The target was mouse Pleckstrin homology domain-containing family M member 1, specifically its RUN domain.

Target sequence: TSEDGDANTMCSALEAVFIHGLHAKHIRAEAGGKRKKHTHQKALPQPVFWPLLKAITHRHIVSDLEHLVFINTDVGRCRAWLRLALNDGLMECYLKLLLQEPARLCEYYQPTALLRDAEEAEFLLSFLQGLTSLSFELSYKSA

Starting antibody Fv, numbered sequentially along each chain: VH: QITLKESGPTLVKPTQTLTLTCTVSGFSLTDYYVHWIRQPPGKALEWLGVIFLHGGTDYNAAFMSRLTITKDNSKNQVVLTMNNMDPVDTATYYCARTDIMRPDFEYWGQGTLVTVSS VL: DIQMTQSPSSLSASVGDRVTITCKASQDIRFYLAWYQQKPGKAPKLLIYDANKLQTGVPDRFSGSGYGTDFTFTISSLQPEDIATYFCQQALDYPLTFGQGTKLEIK

Folding the sequences together gives this model.
């Protein structure tokens, strides 16, 4: 597979886009997921946009991501999702889908968020369109 | 090199059960979805169903009462079972692969013609 | 189920002609549409995905456009090797469904 530093940097940058301007209520300790039993582990503040991704993703894909054995958190599922979207060449298409639903974006993002700025969102779409000739084989099943 | 190949009987009698095996190479069944699609002679393609990474399935409602799709990840095999075959089920049967997020078919098997006739 | 209706059902054109095939979905499928070429006795070959993206290795005389319910497939300059049946497929939801096909012939 082609796992290099540039591909991981892109995944981190895309994650930062989805985190930018996220409402404070979505930055709190992770809730839900397959492993939410009583543990002594203290919940850490983490950006959680998994419900946003689930709303635009086919139910069966969501089920497969939630059954990944080595990924126990919704943050980990977000990262797996981003890698899959790149591998399958669909990152731009999913971003377009999100941008067409401003009420959902308003629910998750502050007015100053990059994803709610039409000019910045259009620039991001242009950038992702330029990536359609690239083939990604990112590892997504483990941390 | 990614390949899919359908194997099984090419002639079945009405009421019999059809079993077809799709043998895959060049990729893992834990990473990609495999679908079954059929094409009656001279007619449109008909999607039959899909098996997901963890063994869950989704079937075309028109066939779901008599259709079962299973897989064996270690043998690289996806198996279609269709009960109570009828002459209208005569078709070329394909297995095909999709990426997880993209339900369009880049890789197809060569297809196998199954004729249902007395 | 989402129904896909193609037009025309058959088409005859000369080498070098611009060929246009349309596909209409019974409900909004956004950009989730693929186009396939199928030659007799062969499995379909993916040409266009996501309505307008060219599959790797496919000549750029093939193109697609559309969003929502109305989609268009175009061959800008028909070549002899383009004789085939062409299908659209919606990729939004299961069951995945295909258009009935357009048989393309050279005059």
């Amino acid at each position: 597979t082609s796992e290099d530093g540039d591909a991981n940097t892109m995944c981190s940058a895309l994650e930062a886009v989805f985190i930018h301007g996220l409402h404070a209520k979505h930055i709190r300790a992770e809730a839900g997921g397959k492993r939410k039993k009583h543990t002594h582990q203290k919940a850490l503040p983490q950006p959680v946009f998994w419900p946003l991704l689930k709303a635009i993703t086919h139910r069966h894909i969501v089920s497969d991501l939630e059954h990944l054995v080595f990924i126990n958190t919704d943050v980990g599922r977000c990262r797996a999702w981003l890698r899959l979207a790149l591998n399958d060449g669909l990152m731009e298409c999913y971003l377009k889908l999100l941008l067409q639903e401003p009420a959902r974006l308003c629910e998750y993002y502050q007015p100053t968020a990059l994803l709610r700025d039409a000019e910045e969102a259009e620039f991001l779409l242009s950038f992702l369109q330029g990536l359609t000739s690239l083939s990604f084989e990112l590892s997504y099943k483990s941390a | 090199q990614i390949t899919l190949k359908e194997s099984g009987p090419t002639l079945v009698k009405p009421t019999q059960t059809l079993t077809l095996t799709c043998t895959v190479s060049g990729f893992s069944l834990t990473d990609y979805y495999v679908h079954w699609i059929r094409q009656p002679p001279g007619k449109a393609l008909e999607w039959l169903g899909v098996i997901f990474l963890h063994g869950g399935t989704d079937y075309n409602a028109a066939f779901m009462s008599r259709l079962t799709i299973t897989k064996d990840n270690s043998k690289n095999q996806v198996v279609l079972t269709m009960n109570n075959m009828d002459p209208v089920d005569t078709a070329t049967y394909y297995c095909a692969r999709t990426d997880i997020m993209r339900p369009d078919f880049e890789y197809w098997g060569q297809g196998t013609l199954v004729t249902v006739s007395s | 189920d989402i129904q896909m209706t193609q037009s025309p059902s058959s088409l005859s054109a000369s080498v070098g002609d611009r060929v246009t095939i349309t596909c209409k979905a019974s409900q909004d499928i956004r950009f989730y549409l693929a186009w396939y070429q199928q030659k007799p006795g062969k499995a379909p070959k993916l040409l266009i995905y996501d309505a307008n993206k060219l599959q790797t290795g496919v000549p750029d005389r093939f193109s697609g456009s559309g969003y929502g319910t109305d989609f268009t497939f175009t061959i800008s300059s028909l070549q002899p090797e383009d004789i085939a049946t062409y299908f659209c497929q919606q990729a939004l939801d299961y069951p995945l469904t295909f258009g009935q096909g357009t048989k393309l012939e050279i005059k």

All structures and binding changes described here are a computer model's predictions, not experimental observations.

Trial 1 made light-chain Arg30Ile in CDR-L1, and predicted binding stayed as poor as at the start. Neither version could be placed reliably on the target, so the starting design remained the reference, the best so far and the basis for the next edit.

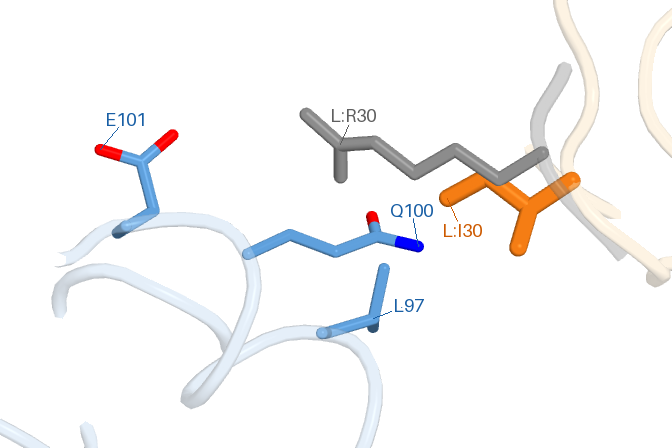
Light-chain Arg30Ile, with the old side chain gray, the new one orange, and target Leu97, Gln100 and Glu101 blue. Dashes in these pictures mark polar contacts in a single prediction; the discussion ignores those that don't recur across predictions.

Trial 2 combined heavy-chain Arg102Gly in CDR-H3 with light-chain Arg30Phe and Tyr32Leu in CDR-L1, and came out about level in the prediction. There was still no trustworthy pose, and the edits were dropped.

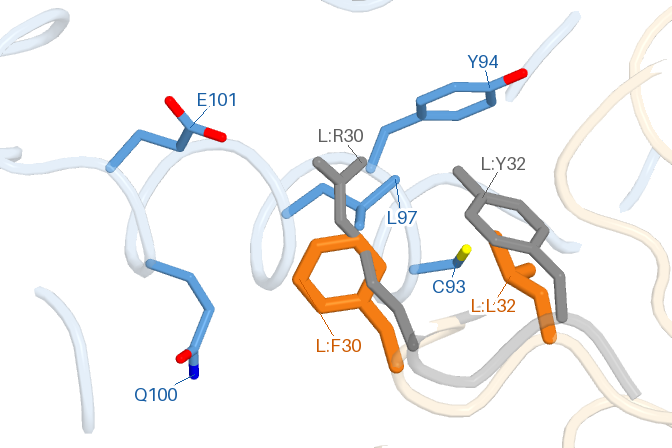
Light-chain Arg30Phe and Tyr32Leu with target Cys93, Tyr94 and Leu97.

In trial 3, heavy-chain Leu53Asn and His54Asn in CDR-H2 and Asp99Asn in CDR-H3 left predicted binding equally poor. The three amides produced no definite binding mode, and the reference stood.

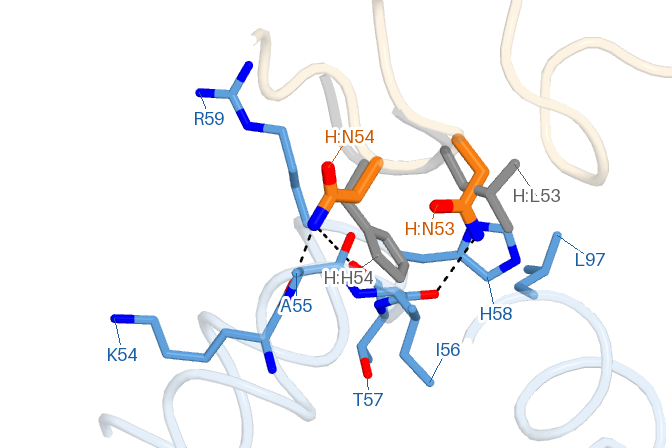
Heavy-chain Leu53Asn and His54Asn with target Lys54 through Arg59, the old binder overlaid on the new pose.

Trial 4 tried heavy-chain Asp31Tyr in CDR-H1, and the modelled interaction was just as weak. Trading the acid for a ring left the placement uncertain, so Asp31 stayed.

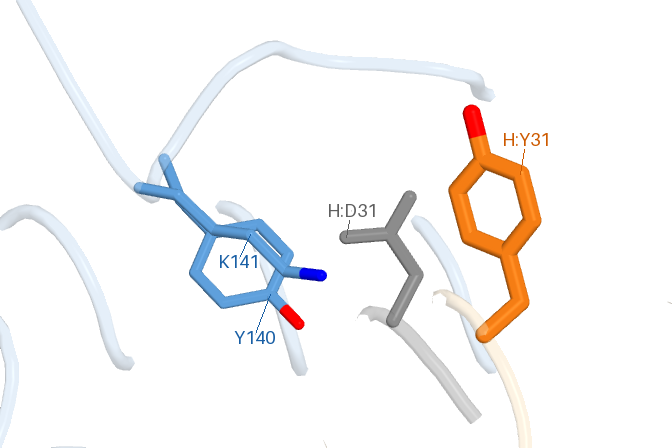
Heavy-chain Asp31Tyr with target Tyr140 and Lys141.

Trial 5 made heavy-chain Asp99Thr, Asp104Asn and Phe105Leu in CDR-H3, and predicted affinity rose. A credible pose appeared, in which Thr99 lay against target Asp88 and hydrogen-bonded to it, while Asn104 and Leu105 made no lasting contact. Removing negative charge from a loop facing an aspartate plausibly helped, although neutralizing position 99 had not sufficed amid the edits of trial 3. No edit was isolated, and all three entered the new reference.

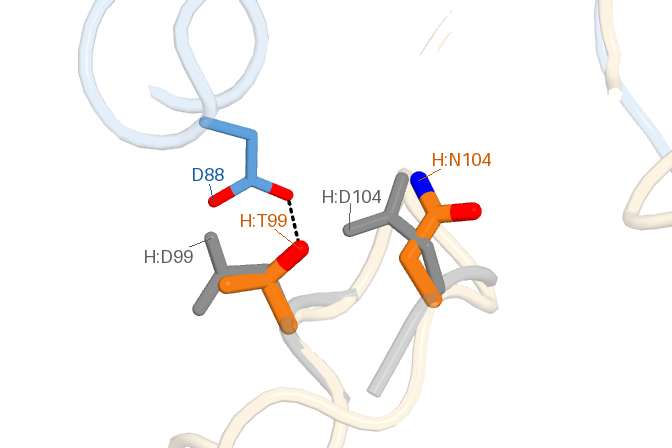
Heavy-chain Asp99Thr and Asp104Asn with target Asp88.

Trial 6 joined heavy-chain Phe52Gly and Leu53Arg in CDR-H2 with light-chain Arg30Val, and came out far behind in the prediction. In the reference, heavy-chain Phe52 had rested on target His60, heavy-chain Leu53 had held target Asp64 through packing and a backbone hydrogen bond, and light-chain Arg30 had leaned on target Leu97. The variant had no reliable pose to show which change mattered, and was discarded.

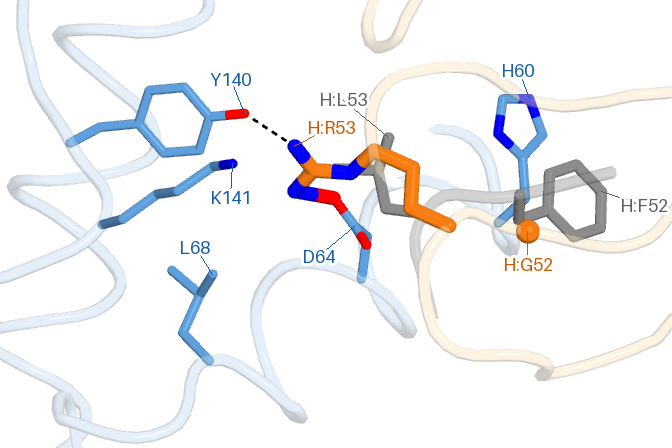
Heavy-chain Phe52Gly and Leu53Arg with target His60, Asp64 and Lys141.

With heavy-chain Asp31Tyr and Leu53Tyr plus light-chain Leu92Thr in CDR-L3, trial 7 saw predicted affinity fall steeply. Heavy-chain Asp31 had formed a salt bridge with target Lys141, which tyrosine cannot replace. The other edits altered the residue lying on target Asp64 and one whose backbone bonded to target His58. The pose became uncertain, leaving the blame unassigned, and nothing was kept.

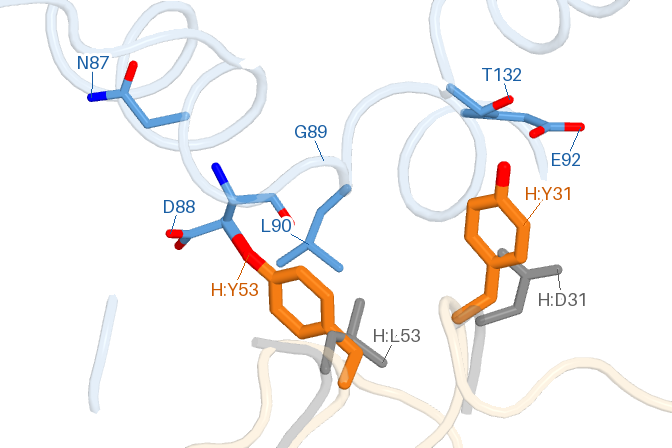
Heavy-chain Asp31Tyr and Leu53Tyr with target Asp88, Leu90 and Glu92, the old binder overlaid on the new pose.

Trial 8 made heavy-chain Thr99Arg alone, and the modelled interaction got much stronger. Arginine still packed against target Asp88 but replaced threonine's hydrogen bond with a salt bridge. That charge pairing apparently outweighed the loss of packing between heavy-chain Arg102 and target Leu90. This became the reference.

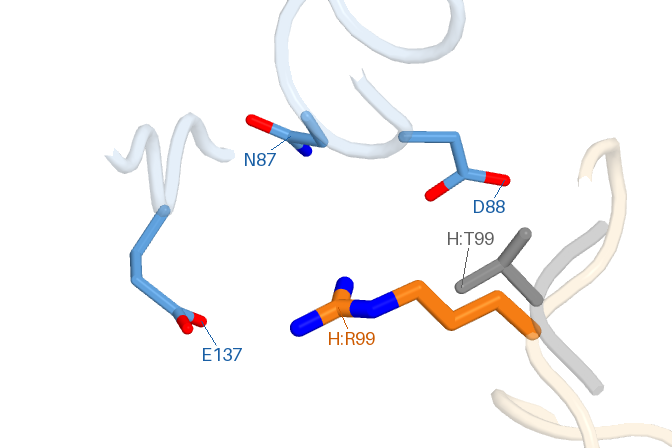
Heavy-chain Thr99Arg with target Asn87, Asp88 and Glu137.

Trial 9, heavy-chain Arg99Thr with light-chain Arg30Asn and Tyr32Phe, was expected to hurt slightly. The salt bridge to target Asp88 reverted to a hydrogen bond. Meanwhile light-chain Phe32 settled against target Cys93 and Leu97, where tyrosine had only grazed Leu90 and Cys93, and light-chain Tyr67 gained a hydrogen bond to target Gln100. The small net loss suggested that the light-chain edits partly compensated, but the reference held.

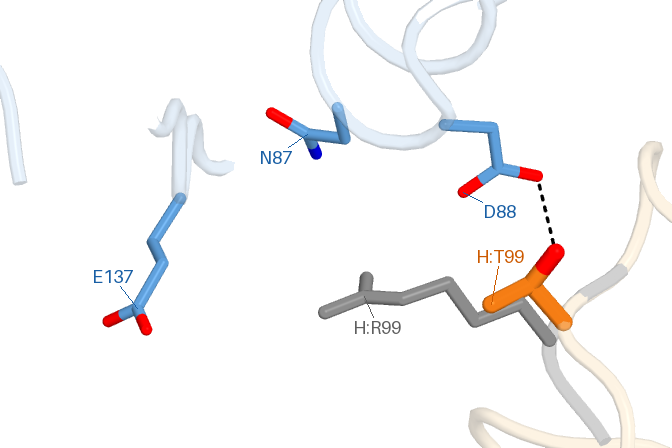
Heavy-chain Arg99Thr with target Asn87, Asp88 and Glu137.

Trial 10 introduced heavy-chain Ile100Phe in CDR-H3, and predicted affinity fell sharply. Isoleucine had nestled against target Ile61 and Leu84 while its backbone bonded to Asp88. Phenylalanine gave no dependable pose and was rejected. Both side chains are hydrophobic, so the ring's size or shape was the likely problem.

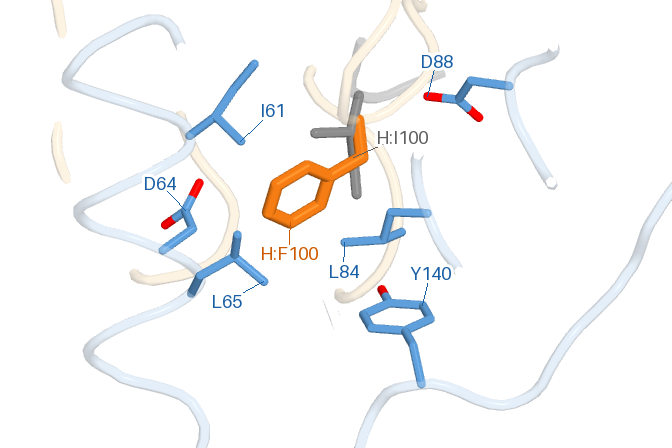
Heavy-chain Ile100Phe with target Ile61, Leu84 and Asp88.

In trial 11, heavy-chain Tyr33Leu in CDR-H1 made the modelled interaction much weaker. Tyrosine had packed against target His60 and hydrogen-bonded to Asp64, whereas leucine, shorter and without a hydroxyl, held on to neither. The pose shifted, and despite new CDR-H2 contacts, heavy-chain Arg99 lost its salt bridge. Tyr33 seemed to help seat the whole antibody, and it stayed.

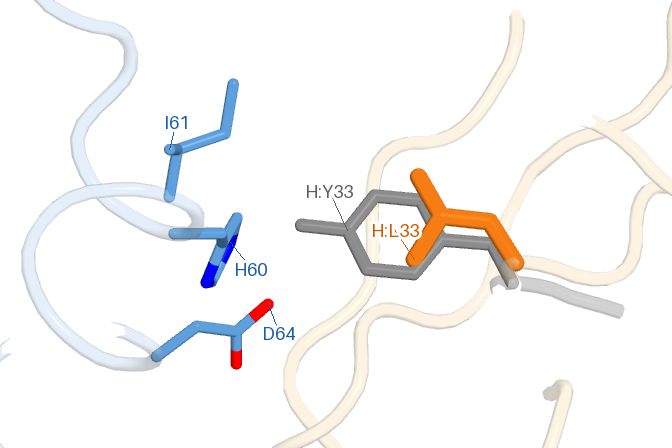
Heavy-chain Tyr33Leu with target His60, Ile61 and Asp64.

Trial 12 tested heavy-chain Arg102Gly by itself, and it came out behind in the prediction. Arginine had hydrogen-bonded to the backbone of target Asp88, while glycine merely brushed target Leu90. Some contacts formed elsewhere, but the heavy-chain Arg99 salt bridge disappeared, perhaps because glycine loosened the loop. The reference kept Arg102.

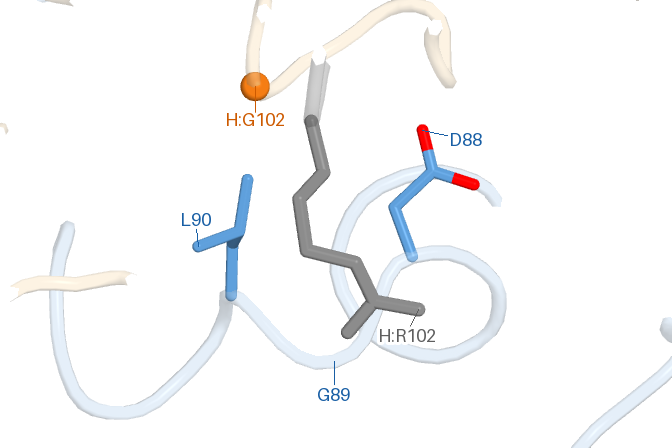
Heavy-chain Arg102Gly with target Asp88, Gly89 and Leu90.

Trial 13 rewrote CDR-H3 with heavy-chain Ile100Arg, Met101Lys and Arg102Asn, a set expected to hurt badly. Met101 had lain among target Ile61, Trp81, Leu84, Ala85 and Tyr94, sharing that hydrophobic patch with heavy-chain Ile100. No convincing pose survived, and the edits were dropped. Burying charges there was probably costly even with target Asp88 nearby, though the three effects could not be separated.

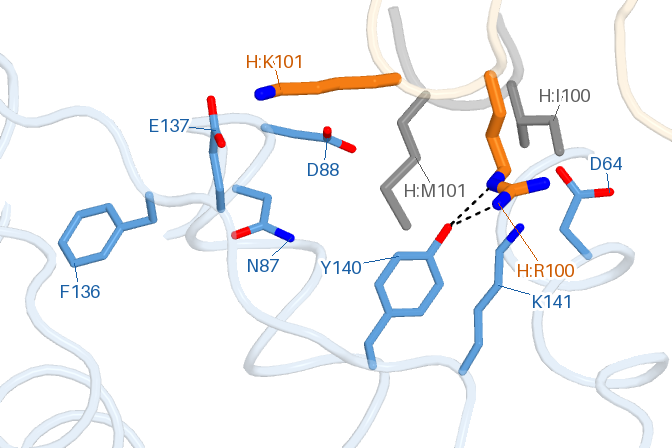
Heavy-chain Ile100Arg and Met101Lys with target Asp64, Asp88 and Tyr140, the old binder overlaid on the new pose.

Trial 14 combined heavy-chain Arg99Asp and Leu105Phe with light-chain Tyr32Leu, and predicted affinity fell a long way. Heavy-chain position 105 stayed off the target, and light-chain Leu32 packed against target Leu90. The likeliest cause was heavy-chain Asp99, which put a negative charge beside target Asp88 where the salt bridge had been. The reference was unchanged.

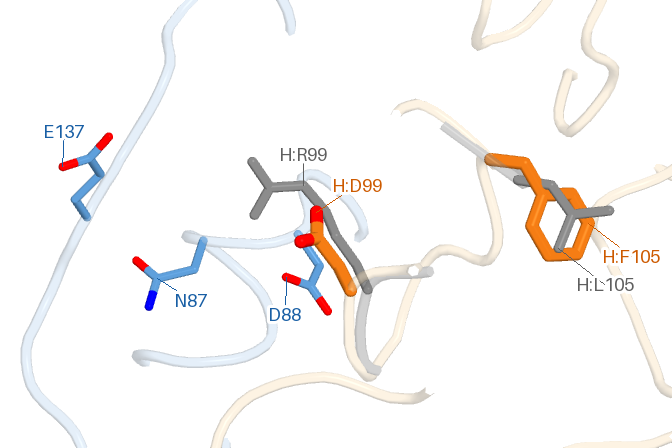
Heavy-chain Arg99Asp and Leu105Phe with target Asn87, Asp88 and Glu137.

Trial 15 brought together heavy-chain Pro103Lys in CDR-H3 and light-chain Arg30Ile and Tyr32Leu, and came out ahead in the prediction. Light-chain Ile30 lay against target Lys96 and Leu97, where the reference's arginine had no persistent contact, and light-chain Leu32 turned a glancing touch on target Cys93 into real packing. Heavy-chain Lys103, like the proline, did not engage the target, though other heavy-chain contacts rearranged. Better hydrophobic fit along this target helix was a reasonable explanation, but an effect of removing proline could not be excluded. All three edits joined the reference.

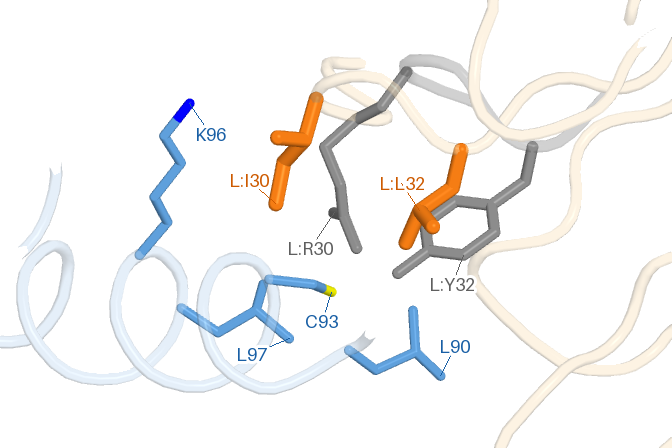
Light-chain Arg30Ile and Tyr32Leu with target Leu90, Cys93, Lys96 and Leu97.

Trial 16 made heavy-chain Leu53Lys and Arg102Val with light-chain Asp28Ser in CDR-L1, and the modelled interaction weakened greatly. Heavy-chain Lys53 kept leucine's contacts with target Asp64 but brought a positive charge near target Lys141, which lost its hydrogen bond to heavy-chain Thr30. Heavy-chain Val102 still packed against target Asp88 and Leu90, and light-chain Ser28 gave up only a faint contact with target Gln100. Repulsion was thus the leading suspect, and the set was discarded.

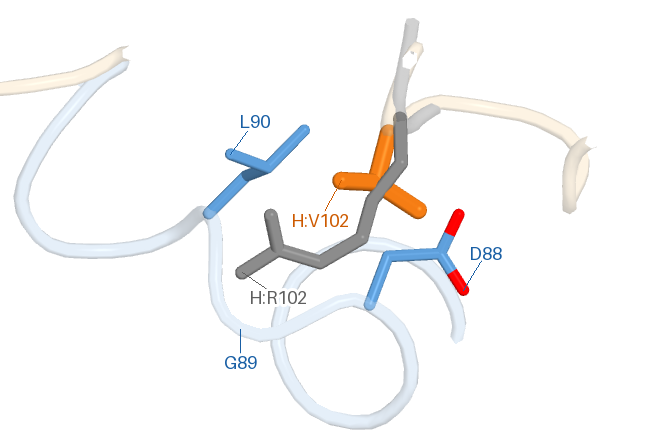
Heavy-chain Arg102Val with target Asp88, Gly89 and Leu90.

In trial 17, heavy-chain Phe52Asn and Met101Tyr with light-chain Tyr94His in CDR-L3 left predicted affinity about the same. Heavy-chain Tyr101 occupied methionine's patch and added hydrogen bonding to target Trp81. Heavy-chain Asn52 traded packing on target His58 and His60 for hydrogen bonds to Asp64 and the His60 backbone, while light-chain His94 met target His60 instead of His58. Heavy-chain His54 and Thr57 lost their hold on target His60, so gains and losses may have cancelled. The reference stood.

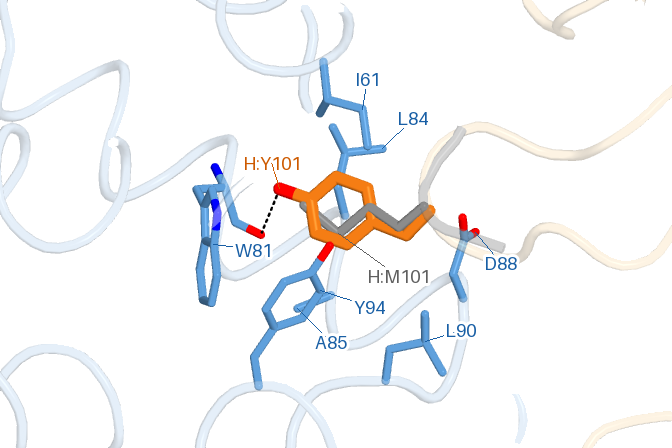
Heavy-chain Met101Tyr with target Ile61, Trp81, Leu84 and Tyr94.

Trial 18 restored a starting residue with heavy-chain Leu105Phe, and the modelled interaction got stronger. Neither side chain made steady contact with the target, so the effect was presumably indirect, perhaps through support of CDR-H3. Heavy-chain Arg102 gained a hydrogen bond from its backbone to target Asp88, and light-chain Leu32 reached target Leu90. The edit was kept, and it further implicated heavy-chain Asp99 in trial 14.

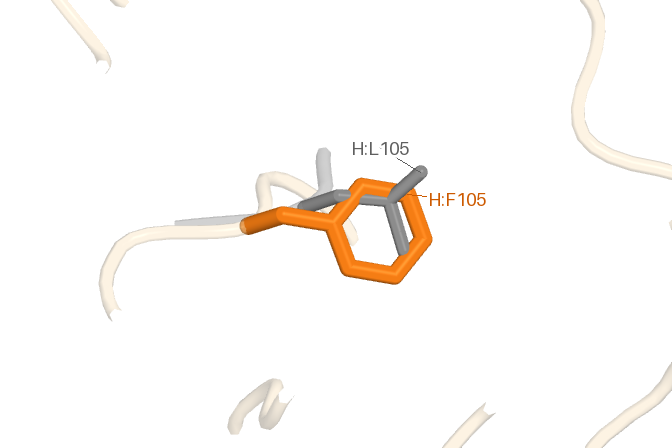
Heavy-chain Leu105Phe, with no target residue near enough to draw.

Trial 19 combined heavy-chain Ile100Val with light-chain Ile30Gln and Ala51Ser, and predicted affinity hardly moved. Heavy-chain Val100 retained the contacts with target Ile61, Leu84 and Asp88, losing that with Tyr140. Light-chain Gln30 exchanged packing on target Leu97 for packing on Cys93 and a hydrogen bond to its backbone, while light-chain position 51, in CDR-L2, remained out of contact. Heavy-chain Arg99 gained a salt bridge to target Glu137, but other contacts were lost, and the edits were not adopted.

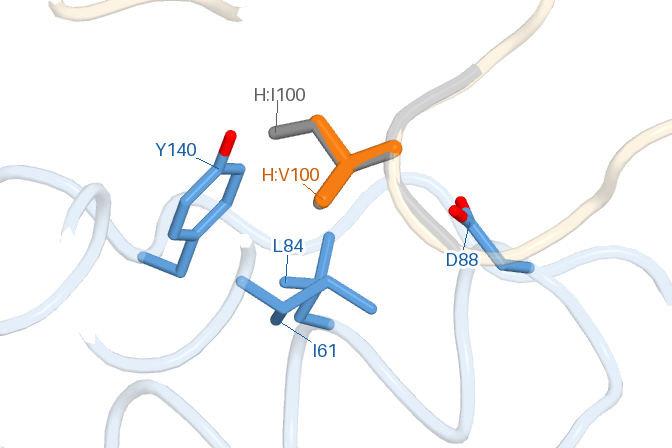
Heavy-chain Ile100Val with target Ile61, Leu84, Asp88 and Tyr140.

The best design was therefore that of trial 18, which had a confidently modelled interface and came out far ahead of the start in the prediction. It carried heavy-chain Asp99Arg, Pro103Lys and Asp104Asn, and light-chain Arg30Ile and Tyr32Leu.

Final sequence: VH: QITLKESGPTLVKPTQTLTLTCTVSGFSLTDYYVHWIRQPPGKALEWLGVIFLHGGTDYNAAFMSRLTITKDNSKNQVVLTMNNMDPVDTATYYCARTRIMRKNFEYWGQGTLVTVSS VL: DIQMTQSPSSLSASVGDRVTITCKASQDIIFLLAWYQQKPGKAPKLLIYDANKLQTGVPDRFSGSGYGTDFTFTISSLQPEDIATYFCQQALDYPLTFGQGTKLEIK

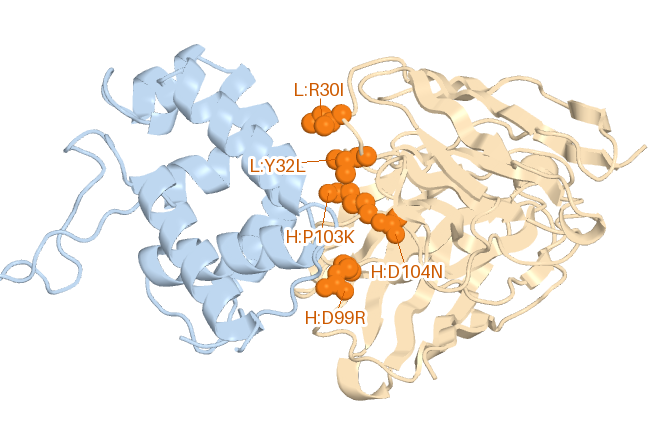
The final complex, with the target pale blue, the binder pale orange, and side chains that differ from the start as orange spheres.

Above all, the predictions favored a CDR-H3 organized around target Asp88, with a salt bridge from heavy-chain Arg99 and backbone hydrogen bonds from positions 100 to 102. The hydrophobic patch around target Leu84 suited a compact branched residue at heavy-chain 100, isoleucine or apparently valine, and methionine at 101, where tyrosine was tolerated alongside other edits. Phenylalanine was preferred to leucine at heavy-chain 105 despite making no steady contact.

Around that core, the predictions favored heavy-chain Tyr33 and Leu53 against target Asp64, and retained heavy-chain Asp31 opposite target Lys141. Hydrophobic residues at light-chain 30 and 32 suited the target surface from Leu90 to Leu97, although glutamine also appeared acceptable at 30. The clearest things to avoid were phenylalanine at heavy-chain 100, leucine at 33 and glycine at 102. Combined edits also argued against an acid at heavy-chain 99, a positive charge at 53, and positively charged side chains at 100 and 101.